The target was a bacterial dTTP/UTP pyrophosphatase, an enzyme that hydrolyzes nucleoside triphosphates. The site combined strand, helix and loop residues, with hydrophobic patches set among charged side chains, and the binder was a nanobody.

Target sequence: MSKANLENHHPGEDRDLDTSQTKDTRFREEGSRKKPLILASASPRRIELLKQIGIVPDDVIPADIDETPLKGELPRDLALRLSREKALAVSKENSESFILAADTVVETGRSVLDKTVNEGQARAALAKLSGKRHRVYGGITLVKPDGRTISRLCTTHVQFKRLSAADTEAYIASKEWDGKAGGYAIQGLAAGYIKFIRGSYSNVVGLSLYDTMKILDGAGYKPG

Starting nanobody: QVQLVESGGGLVQAGGSLRLSCAASGYTDSISWMGWFRQAPGKEREGVAAMYVSVGTALYADSVKGRFTISRDKGKNTVYLQMDSLKPEDTATYYCAARPGVPYRDRKFQWGQGTQVTVSS

The predicted pose of the binder on its target:
Amino acid sequence: MSKANLENHHPGEDRDLDTSQTKDTRFREEGSRKKPLILASASPRRIELLKQIGIVPDDVIPADIDETPLKGELPRDLALRLSREKALAVSKENSESFILAADTVVETGRSVLDKTVNEGQARAALAKLSGKRHRVYGGITLVKPDGRTISRLCTTHVQFKRLSAADTEAYIASKEWDGKAGGYAIQGLAAGYIKFIRGSYSNVVGLSLYDTMKILDGAGYKPG
Amino acid sequence: QVQLVESGGGLVQAGGSLRLSCAASGYTDSISWMGWFRQAPGKEREGVAAMYVSVGTALYADSVKGRFTISRDKGKNTVYLQMDSLKPEDTATYYCAARPGVPYRDRKFQWGQGTQVTVSS
């Protein structure tokens, strides 16, 4: 007897379960009817962080939005707003999907320490952080397949030791500051300059994994 | 529709290197994910390495991390798998795979025909 059309699912002979030829969840295969998860961020650190908790986005689609702060906007409100705007921007062309976005804002005193893209900016950021405590705000927003959103803010306090001139030159030479909010990456040399963290380490890296798991669980996202 | 053509397989001694290529053609604008799977005789197909096309970030199976490197030629929709420090257990048929992005309704993997890699002791 010739085999029936592949569109025919015959539970008795062909398991009707979504049995993929790949068992590793890091490489999801076709046949899943689960709503996809899109990460609306280009950050390699956020991709790696999600991997730590067994989440591999179906797509990564960086949002392209105006990140200029509003007049009088508090740094914590900026982080939340940008995370929301990034998720909504990506959701416009990706209906019926979970869209996860995040934004990291570093605040010292009353000023925001933007991403640093040259040595002068990095030196200025380190000078402001040296011997002081600062805050890292992580805004996280999920757009659900039905279009509703869930947002959370993670606040983490970080204290740098006073940096010597040698410390500063070593850090500048490392280039780890390039493209980082606050001018540093905790997953490298700067870890040796940090005396104290109160809050979420993963938030300082780029995405609070605790808050992310809570949001995804509460929204009914099932990994794998 | 996307067509995937693998090349670069062959026989190599343990400890050696090979570089696989996968060229995508056809309606390639839809591709958001490209990667490599392998299947040894009598075993299930397993993921080896993959890349998110939009950002170039790579993922690796634990068994190949540090030995294999996936890379991409942006202009040609070609991904490569550099395989170093090859072991007999890497012997398998290697398949290139690509997946359309979320906006497309049919997100099934598109598969190449496979290329044989044999690592002799």

All structures and changes in binding described here were computed, and none was measured. Numbering runs sequentially along each chain and follows no antibody scheme.

At the start, the binder's CDR2 lay against target Ile47 and the stretch from Pro57 to Pro62, CDR3 reached target Pro36, Ile38 and Asp59, and several binder side chains surrounded target Phe27. Each design added substitutions to the template, meaning the best design up to that point.

Design 1 was Y52W + F109Y. Binder Tyr52 had rested on target Ile47, Pro57, Asp59 and Val60 and hydrogen-bonded to the Pro57 backbone, while binder Phe109 in CDR3 lay against target Arg28 and Glu29. With both substitutions in place, the binder was predicted to fall far short of the template. No reliable pose emerged. Tryptophan is bulkier and lacks the tyrosine hydroxyl, which may have mattered, but either substitution could have been responsible.

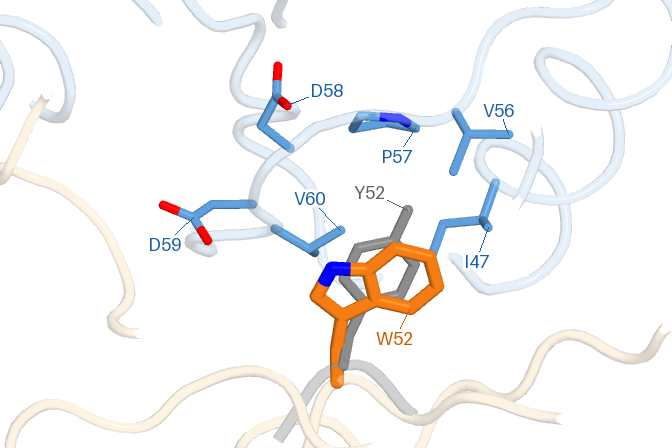
Y52W laid onto the template's pose, with the old side chain gray, the new one orange, and target Ile47 and Val56 through Val60 blue. Throughout, dashed lines are the polar contacts of just the one model drawn; the description keeps to bonds found in a majority of the models.

Design 2, P103K + R107P, changed CDR3. Binder Pro103 had grazed target Glu93 and Asn94, and Arg107 had leaned on target Pro36. With the pair introduced, predicted affinity rose, and this became the template. Lys103 formed a salt bridge with target Glu93, Pro107 made no lasting contact, and the shifted pose brought binder Leu59 onto target Ile47 and binder Val102 onto target Asp58. The new charge pair was a plausible contributor, though it was not tested alone.

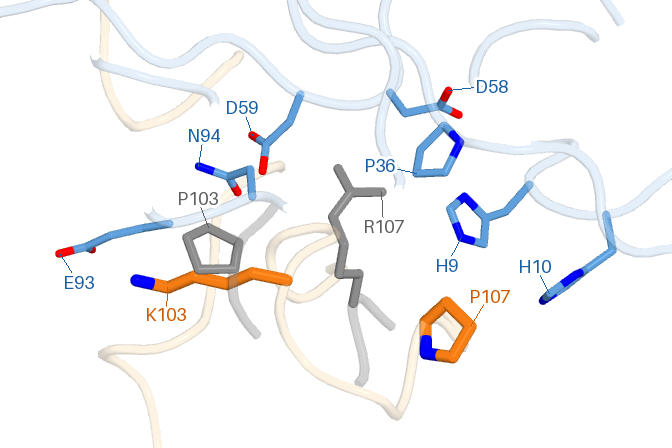
P103K + R107P, with target residues including Pro36, Asp58, Glu93 and Asn94.

Design 3, Y52M + K103Q, replaced the binder's ring on target Ile47, Asp59 and Val60 and its lysine paired with target Glu93. The variant was predicted to bind worse and was dropped. Met52 touched only target Val60, with no hydrogen bond to Pro57, and neutral Gln103 merely brushed target Glu93 and nearby residues. Binder Ser54 and Val55 also lost their contacts with target Val60. Both a loosened CDR2 and the missing salt bridge could have contributed.

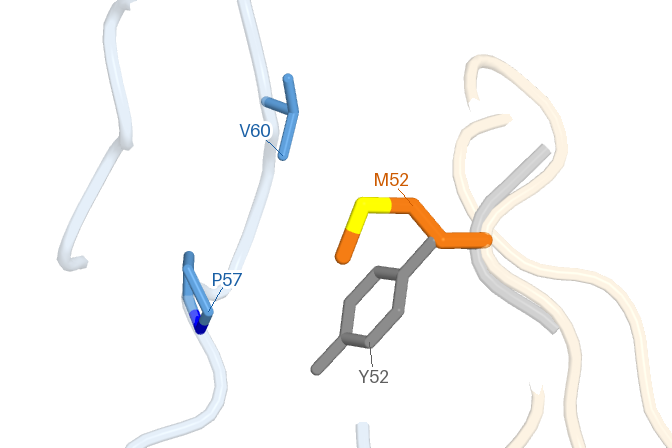
Y52M beside target Pro57 and Val60, with the old binder laid onto the new pose.

Design 4 was R105P, at a CDR3 position with no persistent target contact. The substitution was computed to stabilize binding and was carried forward. The pose shifted, but Pro105 made no steady contact either, so contacts did not explain the gain. Proline may have restricted the loop to shapes suited to binding.

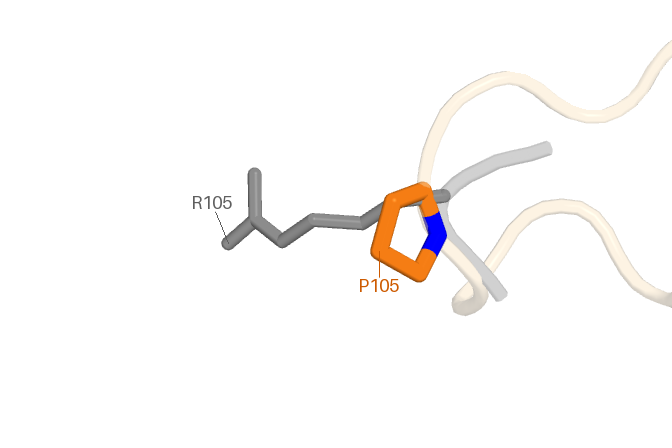
R105P, with no target residue close enough to be drawn.

Design 5 was W33L + L59D. Binder Trp33 in CDR1 had packed against target Phe27, while binder Leu59 in CDR2 only skimmed target Phe27, Ile47, Glu48, Lys51 and Val56. The modelled hold on the target tightened, and both substitutions entered the template. The binder's new Asp59 formed a salt bridge with Lys51 on a target helix, and Leu33 scarcely reached target Phe27. As the pose moved, binder Arg45 paired with target Glu29, although binder Lys65 came near the like-charged target Lys51. The added salt bridges may have helped, but neither substitution could be credited alone.

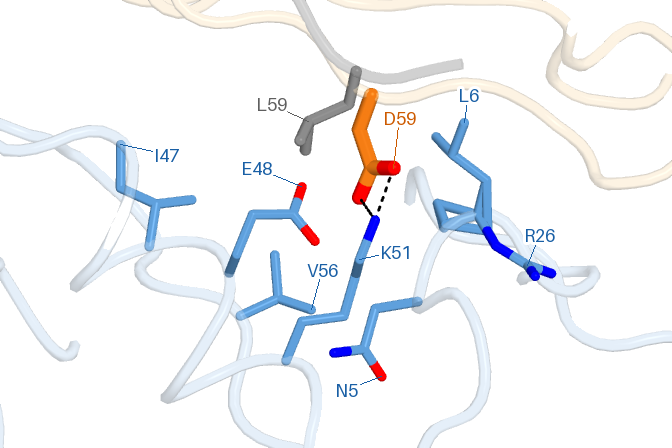
L59D, with target residues including Ile47, Glu48, Lys51 and Val56.

Design 6, L33W + K103P, restored two starting residues. Binder Leu33 had lightly touched target Phe27, and Lys103 had paired with target Glu93. This variant was predicted to bind far less strongly and was discarded. It had no dependable pose to inspect. Proline could not have kept the salt bridge, but the starting binder had docked with both residues, so their effect probably depended on the intervening substitutions.

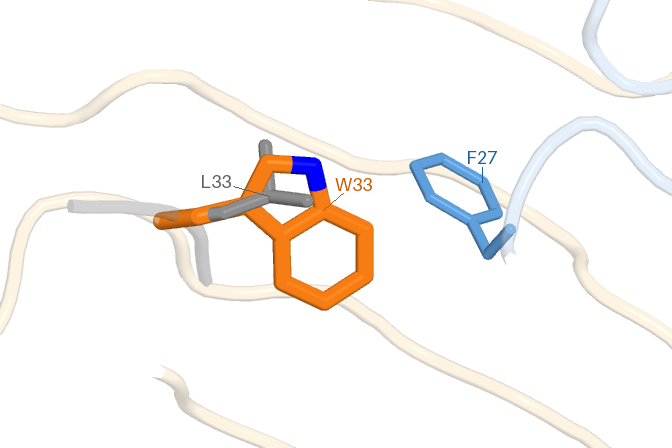
L33W laid onto the template's pose, beside target Phe27.

Design 7, D59I, replaced the binder aspartate paired with target Lys51. With isoleucine in place, the binder roughly matched the template in predicted binding, and the aspartate stayed. Ile59 settled on target Phe27, while target Lys51 found new partners in binder Asp62 and the Tyr60 backbone. Binder Lys65 also paired with target Glu48. These contacts seemed to compensate for the lost bridge, suggesting that this region allowed more than one arrangement.

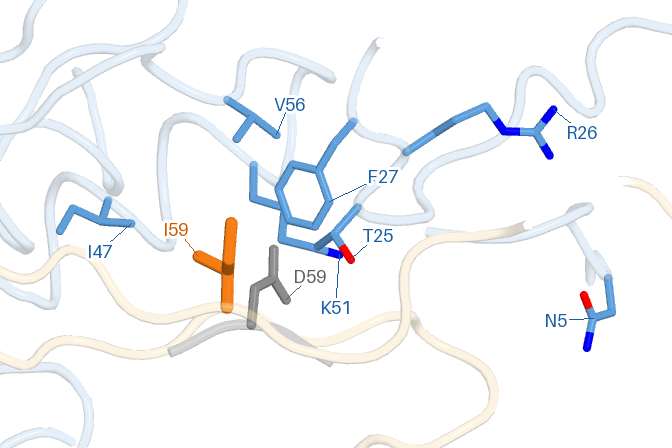
D59I, with target residues including Phe27, Ile47, Lys51 and Val56.

Design 8 was Y52R, at the binder tyrosine that covered target Ile47, Pro57, Asp59 and Val60. With arginine introduced, computed affinity fell sharply, and the template stood. The variant could not be placed with confidence. Despite the nearby target Asp59, this largely nonpolar patch probably suited a ring with a hydroxyl better than a flexible, charged chain.

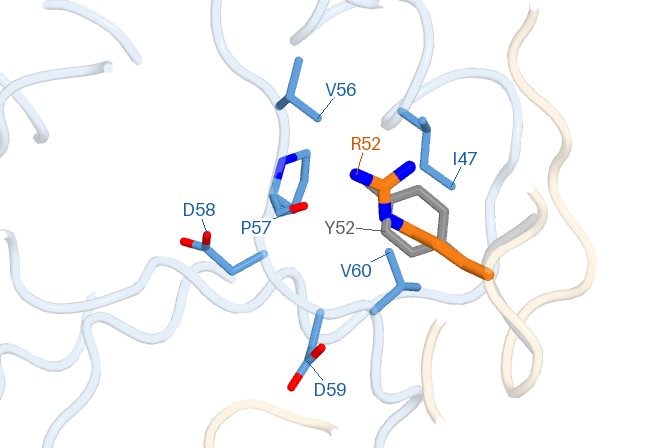
Y52R laid onto the template's pose, among target Ile47 and Val56 through Val60.

Design 9 was S32Q + F109L. Binder Ser32 in CDR1 had hydrogen-bonded to target Asp59, and Phe109 had rested on target Phe27 and Arg28. The variant was predicted to bind about equally well and was not adopted. Gln32 packed against target Asp59 without the hydrogen bond, Leu109 met target Phe27 and Glu29, and binder Arg45 lost its bridge to Glu29. The new packing may have offset the polar losses.

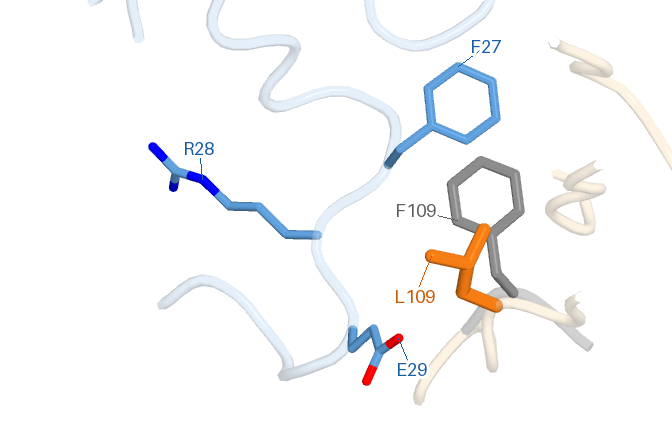
F109L beside target Phe27, Arg28 and Glu29.

Design 10, G101S + V102S, changed adjacent CDR3 residues. Binder Gly101 had grazed target Asp59, while Val102 had nestled against target Pro36, Ile38 and Asp59, its backbone hydrogen-bonding to that aspartate. The pair was computed to be strongly destabilizing for binding and was dropped. Both serines hydrogen-bonded to target Asp59 and the backbone bond survived, but the Ile38 contact disappeared, as did a salt bridge from binder Arg99 to target Asp59. Extra hydrogen bonds apparently could not replace the nonpolar fit and the charge pair.

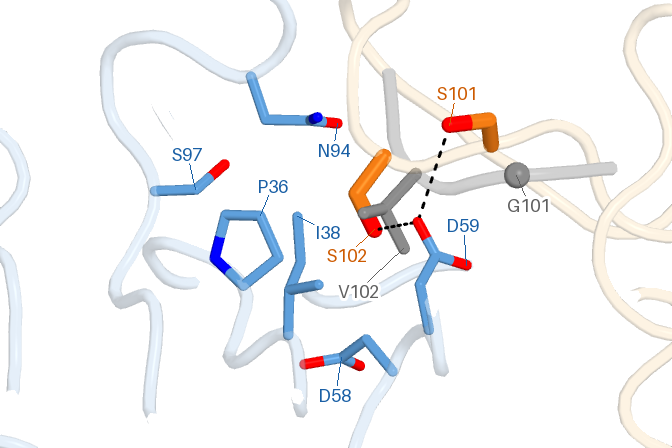
G101S + V102S, with target residues including Pro36, Ile38, Asp58 and Asp59.

Design 11, S32Y, replaced the binder serine that hydrogen-bonded to target Asp59. The predicted hold became much looser, so serine was kept. Tyr32 packed against that aspartate instead, and the pose shifted. Glutamine had given up the same hydrogen bond without evident cost, so the contacts did not explain the drop. The rigid ring may have been too bulky here.

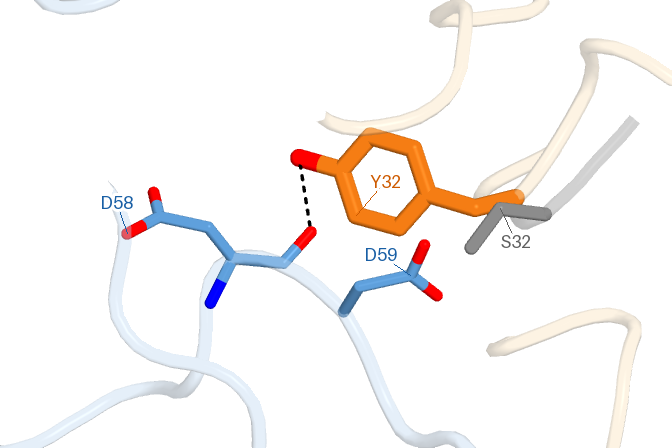
S32Y beside target Asp58 and Asp59.

Design 12 was D59L + V102P. Binder Asp59 had paired with target Lys51, and Val102 had touched target Pro36 and Ile38 while its backbone bonded to the target's Asp59. The variant was expected to bind less strongly and was set aside. Leu59 moved onto target Phe27. Pro102 kept the valine's packing partners but, having no amide hydrogen, lost the backbone bond, and binder Ser32 and Arg99 also lost their polar links to target Asp59. Since isoleucine had been tolerated at binder position 59, proline was the likelier cause.

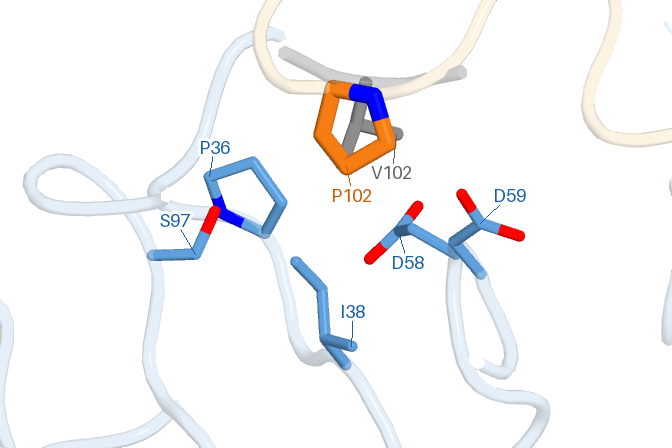
V102P, with target residues including Pro36, Ile38, Asp58 and Asp59.

Design 13 was F109L alone, replacing the binder ring on target Phe27 and Arg28. With leucine in place, modelled binding was about level with the template, which stayed unchanged. Leu109 again met target Phe27 and Glu29, and binder Arg45 again lost its salt bridge. An aromatic ring seemed unnecessary here, and comparison with design 9 suggested that S32Q was also close to neutral.

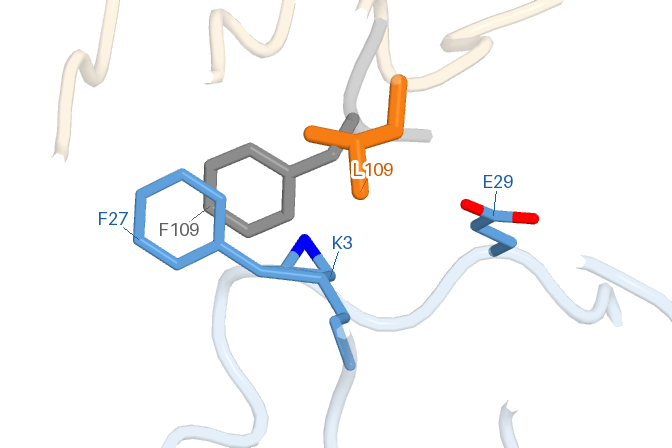
F109L near target Lys3, Phe27 and Glu29, with the old binder laid onto the new pose.

Design 14, D59F + V102W, replaced the binder aspartate facing target Lys51 and the valine on target Pro36, Ile38 and Asp59. With these aromatics introduced, predicted affinity fell steeply, and neither was kept. Phe59 lay against target Arg26, Phe27 and Val56. Trp102 retained the backbone bond and touched target Pro36 and Asp58 but missed Ile38, while binder Tyr52 lost target Ile47. Tryptophan was perhaps too large for the valine's niche, although Phe59 could have shared the blame.

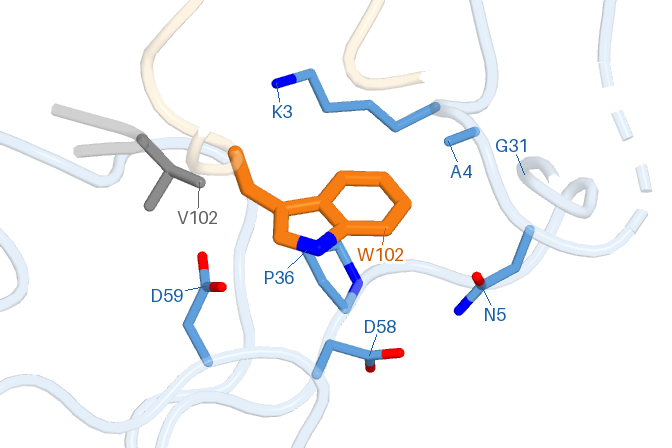
V102W, with target residues including Pro36, Asp58 and Asp59.

Design 15 was G101P + V102P. Binder Gly101 had hardly touched target Asp59, whereas Val102 had bonded to it and packed against target Pro36 and Ile38. The variant was predicted to bind far worse and was discarded. Pro101 made only glancing contacts, Pro102 lacked both the backbone bond and the Ile38 contact, and binder Lys103 parted from target Glu93. Consecutive prolines probably forced CDR3 into a less suitable shape.

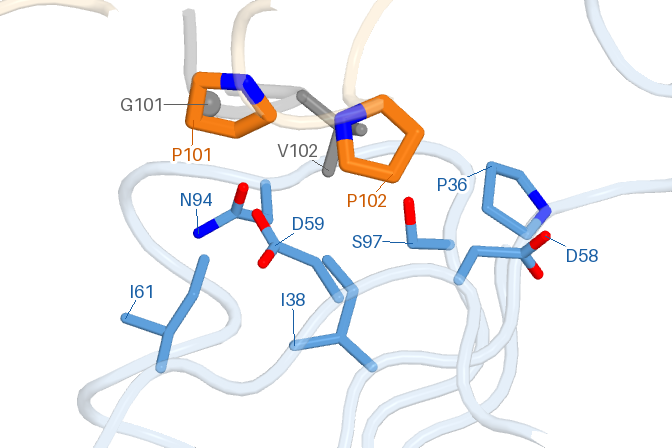
G101P + V102P, with target residues including Pro36, Ile38, Asp59 and Asn94.

The best overall was design 5, carrying W33L + L59D + P103K + R105P + R107P. It was predicted to bind far better than the starting nanobody, and its interface was modelled with confidence.

Final nanobody: QVQLVESGGGLVQAGGSLRLSCAASGYTDSISLMGWFRQAPGKEREGVAAMYVSVGTADYADSVKGRFTISRDKGKNTVYLQMDSLKPEDTATYYCAARPGVKYPDPKFQWGQGTQVTVSS

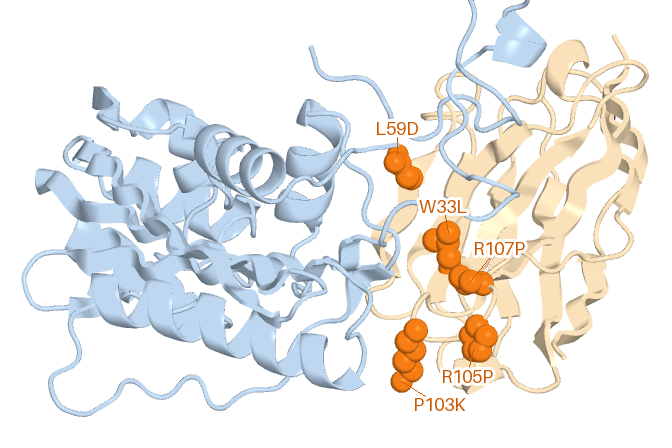
The whole final complex, with the target pale blue, the binder pale orange and the side chains that differ from the start as orange spheres.

The predictions favored a binder that held the target's Pro57 to Val60 stretch with all three CDRs. At binder position 52 they favored tyrosine, covering target Ile47 and Val60 and bonding to the Pro57 backbone. At binder position 102 they favored a compact hydrophobic residue, valine, that reached target Ile38 and kept a backbone NH for target Asp59, with glycine before it. Binder Ser32 and Arg99 completed the polar contacts around that aspartate.

Around this core, the favored designs had lysine at binder position 103 facing target Glu93, aspartate at 59 facing target Lys51, leucine at 33, and prolines at 105 and 107, though only Pro105 showed a predicted gain on its own. The binder tolerated isoleucine at 59, leucine at 109 and apparently glutamine at 32. The clearest substitutions to avoid were Y52R and S32Y. Every paired substitution that replaced binder Tyr52, Gly101, Val102 or Lys103 was also predicted to weaken binding, including those that put proline into the target-contacting part of CDR3.